Fitting a minibinder to a DUF4252 domain

The site on this target, a DUF4252 domain-containing protein from Flavobacteriaceae, posed a problem of mixed chemistry. Nonpolar side chains from a sheet and a short helix lay among lysines and acidic residues, so a binder had to cover greasy surface while accommodating the charges around it.

Target sequence: MKYLFTIILLGISTISFSQLNWTYEKVQKKYGIENITQNKAEEKLFQVKALNETESIKFTYNLENIVDIIEIESSKPISNDRFHKLARELNPKFKLTSTAEAKTSNFYYDSKNQLLNVKVYKTIKKSELHKIFFIADPGVIAALIPDIANWK

Starting binder, 65 residues: MSEKEKELIEFLEKLMKRYPSIFKSLFDEESFEEFIEKNLKYYKLDSDEVVKKLMKIFREIFYKK

Folding the sequences together gives this model.
């Protein structure tokens, strides 16, 4: 743990910013998710809200009660226009900057804000976007993209 | 098994348990094995034992029960 943890800190600490401006209170104010509690006194605090008949949003909190992962899931394909609207509502300065690809997903890393966006498609044809992640947890980012320091 | 190998296993197991939706959404067995191999290469490790242990953990978390 110590050696691997040190490597992660060195790769991240040179660009260490508070990656989340989204406190529990900000989420409540913006989305009206008052009194939706799942294990709030426990270690796995998250909140889920339906955005409409097909889309839901889930906020996961770190140990400091700051949002570290946002997951949007849809039963119908998310259009490109809808994706950009959602992304800009969550991050007004959202840009697709660095990219990588996996079998059914595309990764976009914003090194300035240390945010990883992941588009998850239903199939390898990448025609039906059904899930989106916005990831600010540095451990998850480092695990998913071990060579992240080499990204532009 | 080396200390670096133990640390990698513990790190990935902890993340899979804490953020299961991410790992479930991004990986099947084939792509998770490729993902482990990428992590091993980055950390300059070459260990069939680490791959086997992490694949077992992945299956237990996401495919068994």
């Amino acid at each position: 743990m110590k050696y691997l943890f040190t490597i992660i800190l060195l790769g991240i600490s040179t660009i260490s910013f508070s990656q989340l401006n989204w406190t529990y209170e900000k989420v409540q104010k913006k989305y009206g998710i008052e009194n939706i509690t799942q294990n709030k006194a426990e270690e796995k605090l998250f909140q889920v809200k339906a955005l409409n008949e097909t889309e839901s949003i889930k906020f996961t909190y770190n140990l400091e009660n700051i949002v570290d992962i946002i997951e949007i899931e849809s039963s119908k394909p998310i259009s490109n226009d809808r994706f950009h609207k959602l992304a800009r509502e969550l991050n007004p300065k959202f840009k697709l900057t660095s990219t990588a690809e996996a079998k059914t997903s595309n990764f976009y890393y914003d090194s300035k804000n240390q945010l990883l966006n992941v588009k998850v498609y239903k199939t390898i044809k990448k025609s039906e976007l059904h899930k989106i992640f916005f990831i600010a947890d540095p451990g998850v980012i480092a695990a998913l993209i071990p060579d992240i320091a080499n990204w532009k | 098994m080396s200390e670096k190998e133990k640390e990698l296993i513990e790190f990935l197991e902890k993340l899979m348990k804490r953020y299961p939706s991410i790992f479930k959404s991004l990986f099947d067995e084939e792509s998770f094995e490729e993902f482990i191999e990428k992590n091993l290469k980055y950390y300059k490790l070459d260990s069939d034992e680490v791959v086997k242990k992490l694949m077992k953990i992945f299956r237990e978390i996401f495919y068994k029960k």

All structures were computed, and every effect described here rests on how a predicted interface was rated, with nothing measured. Each step was made from, and compared with, the baseline, meaning the best design up to that point. Mutations always refer to the binder.

Step 1 was F11I, in the binder's first helix, where phenylalanine had rested on the target's G139 and A143. The modelled interaction got weaker. Isoleucine touched the target's I8 instead, and binder D28 lost its salt bridge to target K103. Glycine and alanine offer little to grip, and a short branched side chain probably covered them less well than a ring.

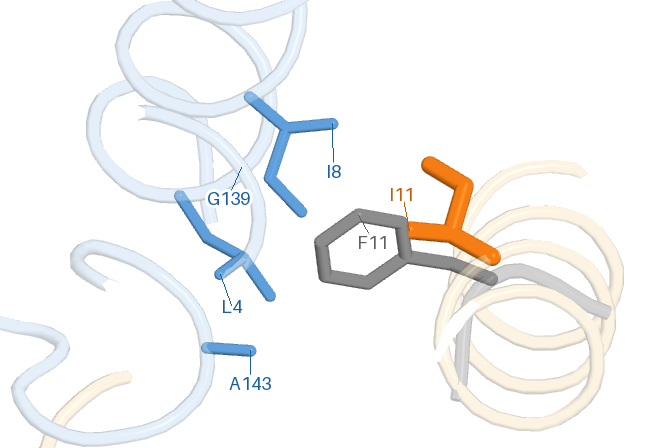
F11I near target G139, A143 and I8, with the old side chain gray, the new one orange and target residues blue. Each close-up shows one of several predicted models, with close polar atoms joined by dashes; the text goes by what most predictions agree on, which may be fewer bonds.

Step 2, L15V, shortened a first-helix leucine that lay against target G139 and V140. Predicted binding was essentially unchanged, and the baseline stayed. Valine kept V140 and traded G139 for A143, while binder F11 and L12 picked up contacts that may have compensated.

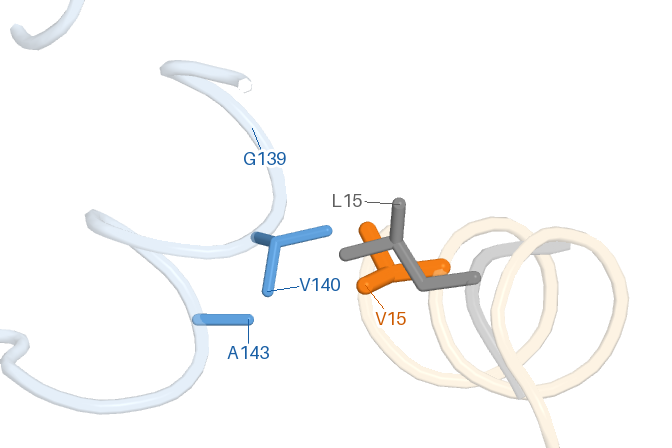
L15V with target G139, V140 and A143.

In step 3, Y43D replaced a third-helix tyrosine that had touched L4 and I7 near the target's N-terminus. The variant was expected to be a weaker binder. Aspartate found no lasting partner, plausibly because a short, charged group was a poor match for those hydrocarbon side chains.

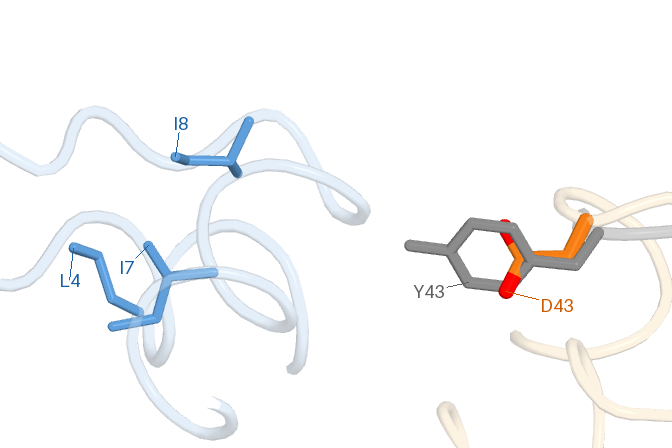
Y43D with target L4, I7 and I8.

Step 4 changed the phenylalanine over target G139 and A143 with F11W. The modelled interaction got stronger, and this became the baseline. Tryptophan kept both partners and added the target's A142, F5 and L9, while binder E7 also reached F5. The broader ring probably buried more of the flat patch left by the helix's small residues.

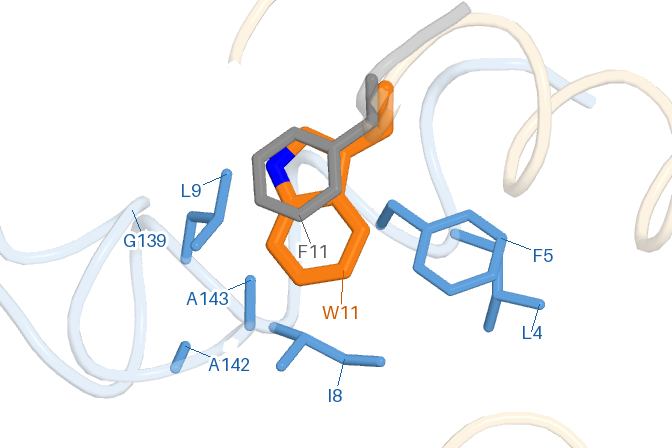
F11W with target F5, L9, G139, A142 and A143.

Step 5 combined L12F, Y19H and S25T. L12 had grazed target A143. Y19, in the loop after the first helix, had hydrogen-bonded to target D68 and D137 and touched I69 and V140, while S25, in the second helix, had hydrogen-bonded to target K131 beside F133. Together the mutations weakened the modelled interaction. Phenylalanine settled on A143, histidine gave up D68, and threonine added V120. Binder E30 also lost a salt bridge to target K103, but no single mutation could be blamed.

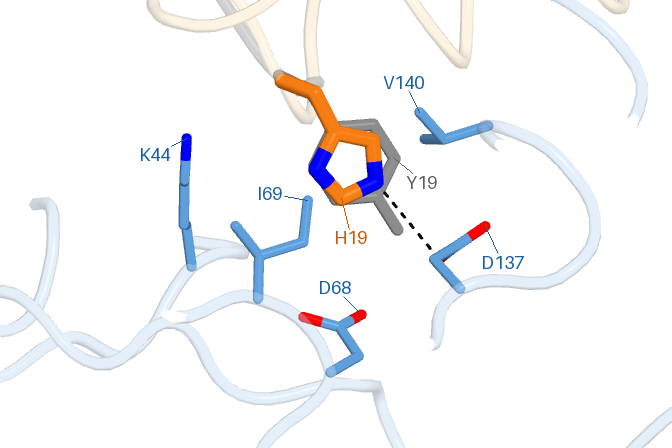
Y19H with target K44, D68, I69, D137 and V140.

Step 6, W11L, exchanged the tryptophan spanning target F5, L9, G139, A142 and A143. A much weaker binder was predicted. Leucine made no stable contact, and binder N39 lost its hydrogen bond to the backbone of target A143. As with isoleucine, being nonpolar seemed insufficient without a broad face.

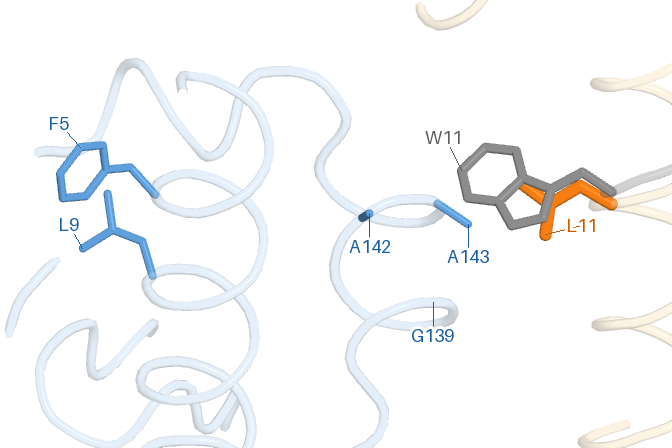
W11L with target F5, L9, G139, A142 and A143.

Step 7 introduced E7A, I22P and L26F. E7 had met the target's M1, K2 and F5. In the second helix, I22 had nestled among target I69, F133, I135 and V140, and L26 against F107 and L144. The modelled interaction got far weaker. Alanine lost contact and proline kept only F133, although phenylalanine added V118, V120 and F133. Proline, which lacks a backbone NH and has little reach, was a plausible culprit, but it was not tested alone.

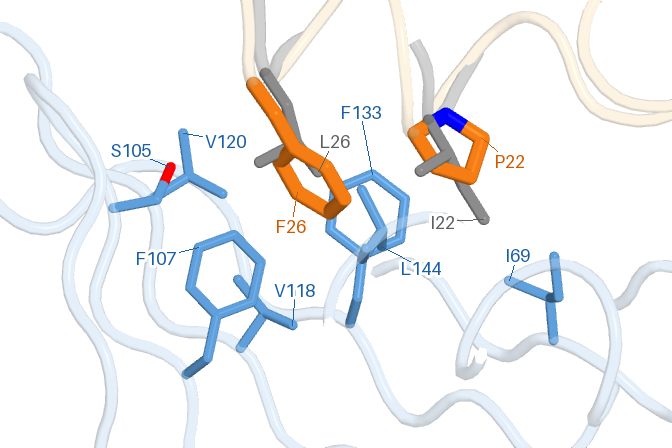
L26F and I22P with target I69, F107, V118, V120, F133 and L144.

Step 8 was L12M, at a first-helix leucine that only brushed target A143. The design was expected to be a much weaker binder. Methionine brushed the same residue, while binder L15 lost target V140 and binder E7 lost target K2. These modest changes did not explain so large a drop.

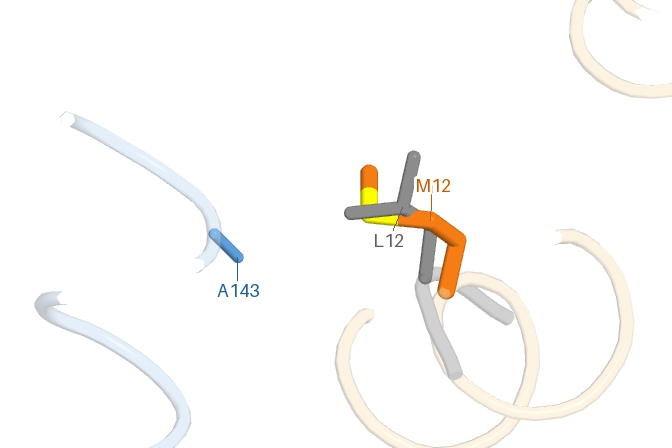
L12M beside target A143.

Step 9 brought together K17R, Y19H and F35L. K17 had no regular partner, Y19 lay against target D68, I69, D137 and V140, and F35, in the third helix, covered target A143 and L144. A stronger binder was predicted, and all three mutations entered the baseline. Arginine grazed target E42, histidine kept I69, V140 and the hydrogen bond to D137, and leucine retained L144. Since Y19H had also appeared in step 5, its own effect remained unclear, though the hydrogen bond to D68 seemed dispensable.

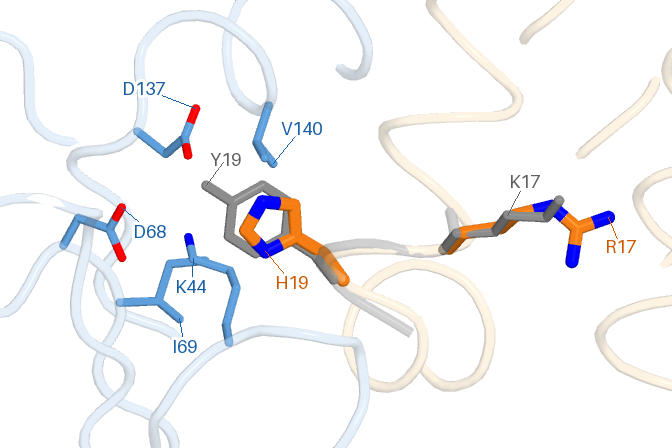
Y19H and K17R with target K44, D68, I69, D137 and V140.

Step 10 altered the start of the first helix with E3F, K4M and E7Y. E3 and K4 had skimmed the target's N-terminus, while E7 had touched target M1, L4 and F5 and hydrogen-bonded to the backbone of M1 and K2. The modelled interaction held about level, so the baseline was retained. None of the replacements kept a lasting contact, suggesting that this end of the helix contributed little.

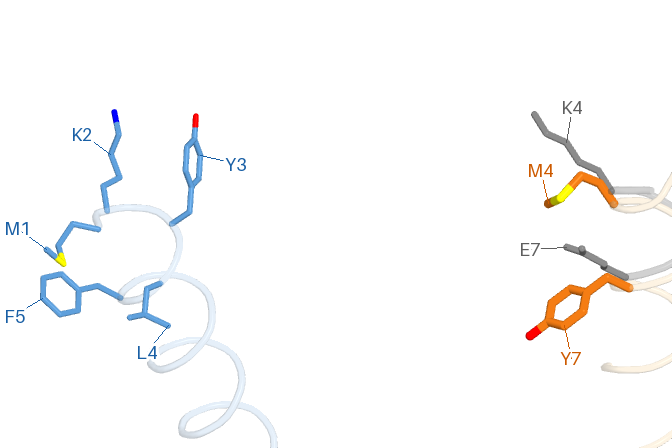
E7Y and K4M with target M1, K2, L4 and F5.

Step 11 comprised K14R, R18E and S25T. K14 had no consistent contact, R18 lightly touched target E42 and K44, and S25 hydrogen-bonded to target K131 next to F133. The modelled interaction got stronger, and the set was carried forward as the baseline. R14 stayed free, while E18 lay against K44 and formed a backbone-to-backbone hydrogen bond with it. Threonine kept its hydrogen bond and packed against V120, K131 and F133, and binder R17 and P20 settled on target E42 and E43. A closer fit to that loop and threonine's extra methyl may both have helped, although S25T had not been enough in step 5.

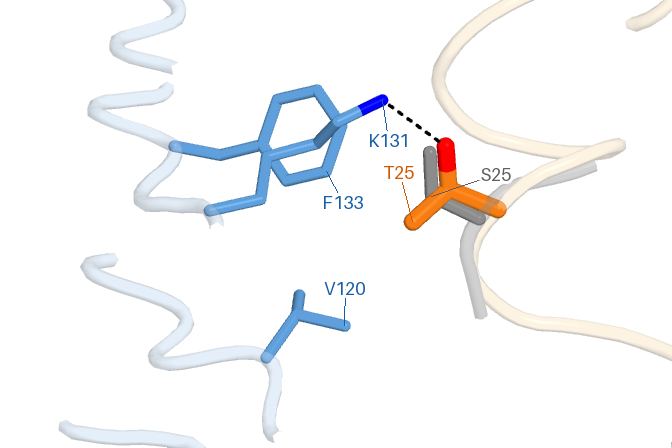
S25T with target V120, K131 and F133.

Step 12 made P20N, L26A and Y42L. P20 had touched target E43, L26 had covered F107 and L144, and Y42, in the third helix, had rested on P146 and D147. This variant was expected to be a far weaker binder. It could not be placed reliably on the target, so its contacts were unknown. Trimming two sizeable side chains while removing a rigid proline may have taken away too much support.

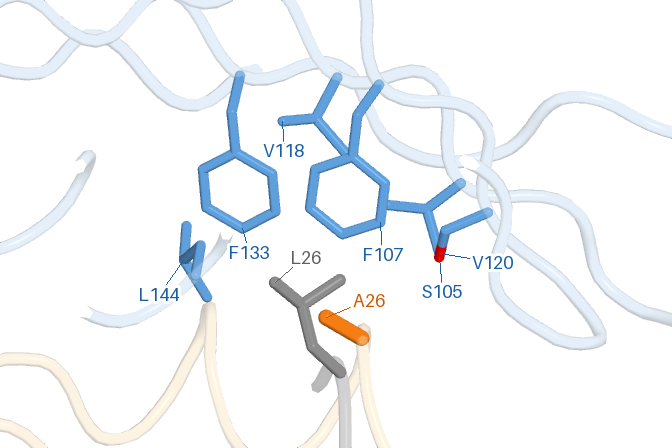
L26A with target F107, V118, V120, F133 and L144.

In step 13 the mutations were W11Y, F27M and L35E. W11 had covered target G139, A142 and A143, while the loop residue F27 and L35 both touched target L144. The modelled interaction weakened sharply. Tyrosine left the helix patch for target I8, methionine kept L144, and glutamate had no lasting partner. Losing the tryptophan face and putting a charge beside a nonpolar residue were both plausible costs, and could not be separated.

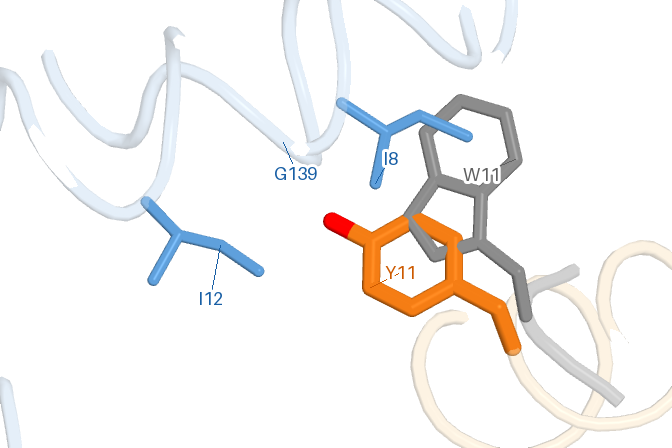
W11Y with target I8, I12 and G139, the old binder overlaid on the new pose.

Step 14 tried L15I, S21Y and I22M. L15 had touched target G139 and V140, S21 had hydrogen-bonded to E71, and I22 had sat among I69, F133, I135 and V140. The prediction was for a much weaker binder. I15 kept only V140, and tyrosine lost the hydrogen bond and merely skimmed target K58. Methionine kept F133 and V140 but exchanged I69 and I135 for L144. The second helix probably sat less snugly on the sheet, with the responsibility unresolved.

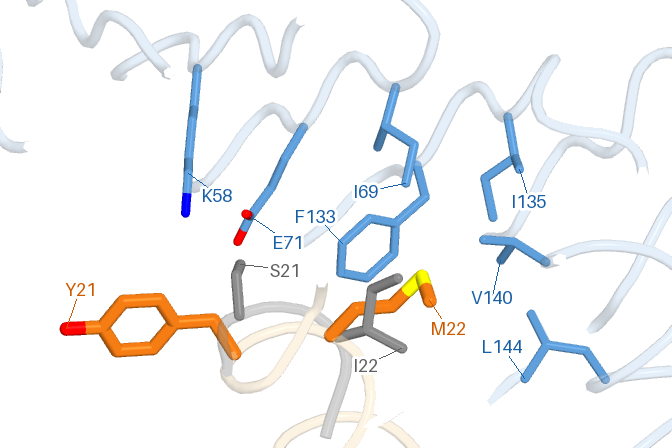
I22M and S21Y with target K58, I69, E71, F133, I135 and V140.

Step 15 joined I22Y, T25S and L35V. I22 had occupied the cluster around target I69 and F133, T25 had met V120, K131 and F133, and L35 had touched L144. The modelled interaction became far weaker, and no trustworthy arrangement of the complex emerged. Tyrosine may have been too bulky for the cluster, but the other mutations each removed a carbon from the interface and could have contributed.

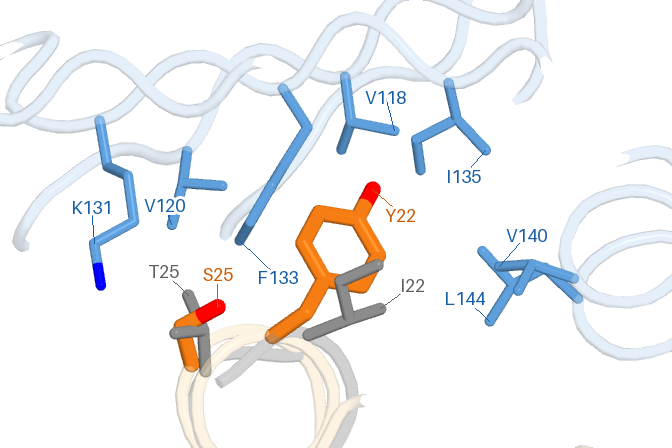
I22Y and T25S with target V120, K131, F133, I135 and V140, the variant overlaid on the earlier pose.

Step 16 consisted of E18K, E30L and L35M. E18 had held target K44 by packing and a backbone hydrogen bond, E30 in the third helix had grazed K103, and L35 lay on L144. A weaker binder was expected. Lysine formed salt bridges with target D68 and D137, leucine made no regular contact, and methionine moved to A143. Binder R17, H19 and P20 also lost their contacts with the target's E42 to K44 loop, which may have outweighed the new charge pairs.

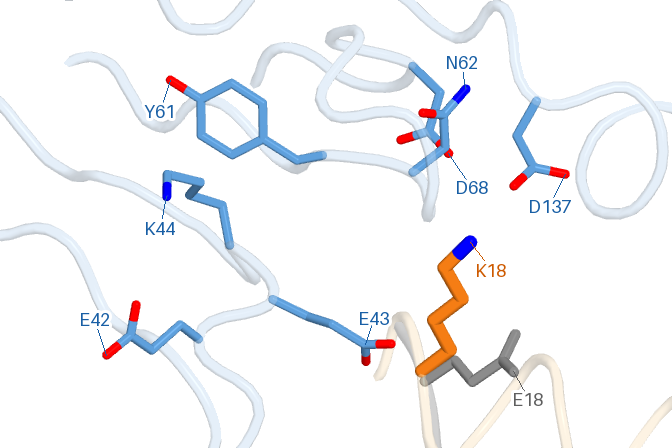
E18K with target E42, E43, K44, D68 and D137.

Step 17 applied I22V, L26Q and K38V. I22 had touched target I69, F133, I135 and V140, L26 had touched F107 and L144, and K38 in the third helix had just reached P146. The modelled interaction was much weaker. V22 kept only I69 and F133, glutamine touched only F133, and V38 rested on P146. Contacts with the target's E42 to K44 loop also fell away. A smaller residue and a polar one together probably left the nonpolar surface poorly covered.

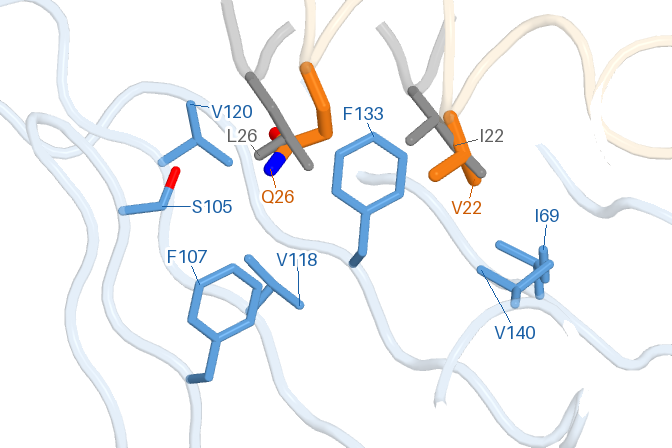
L26Q and I22V with target I69, F107, F133 and V140.

Step 18 was I22K alone, replacing the isoleucine among target I69, F133, I135 and V140. The result was expected to be a far weaker binder. The binder shifted, with lysine keeping I69 and V140 but leaving F133 and I135 and forming salt bridges with D68 and D137. Binder W11 lost target G139, and binder L15 lost V140. Satisfying the charge apparently came at the expense of nonpolar packing across the site.

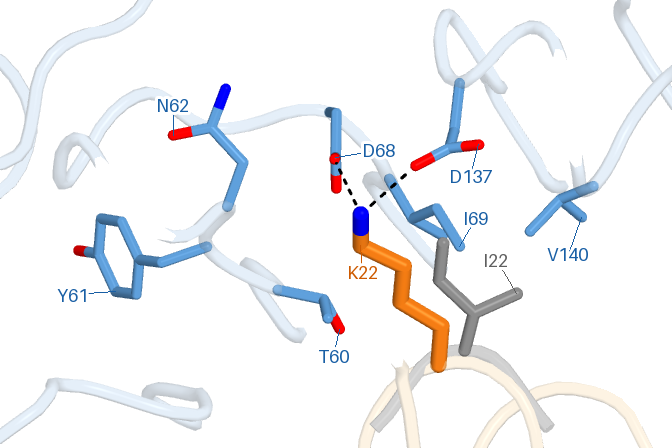
I22K with target D68, I69, D137 and V140, the old binder overlaid on the new pose.

The best design overall came from step 11 and carried F11W, K14R, K17R, R18E, Y19H, S25T and F35L. It had a confidently modelled interface and was expected to be a much stronger binder than the starting design.

Final sequence: MSEKEKELIEWLERLMREHPSIFKTLFDEESFEELIEKNLKYYKLDSDEVVKKLMKIFREIFYKK

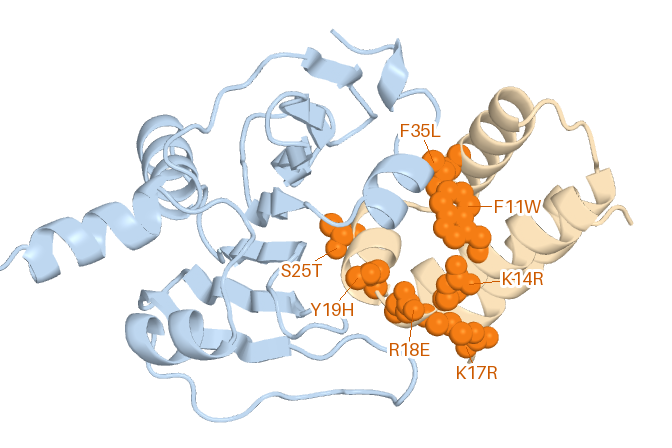
The final complex, with the target pale blue, the binder pale orange and side chains that differ from the start as orange spheres.

The predictions favored a nonpolar center with carefully fitted edges. The clearest preference was tryptophan at binder position 11, over target G139, A142 and A143, where it outperformed phenylalanine and where leucine and isoleucine did poorly. Isoleucine at 22 suited the cluster of target I69, F133, I135 and V140. Every variant that replaced it was predicted to be far weaker, though only lysine was tested alone. Leucine at 26 covered target F107 and L144, and position 15 accepted leucine or valine against V140.

At the edges, the favored design used binder S21 to hydrogen-bond to target E71, T25 to pair a hydroxyl with target K131 while covering V120, and residues 17 to 20 to follow the target's E42 to K44 loop. Binder F27 and L35 lay on target L144, N39 bonded to the backbone of A143, and Y42 rested on P146 and D147. Evidence for these choices came from grouped mutations or contacts alone, so it was less firm. The predictions argued against shrinking the central side chains, putting charges against nonpolar patches, using methionine at 12, and gaining salt bridges to target D68 and D137 at the cost of existing packing.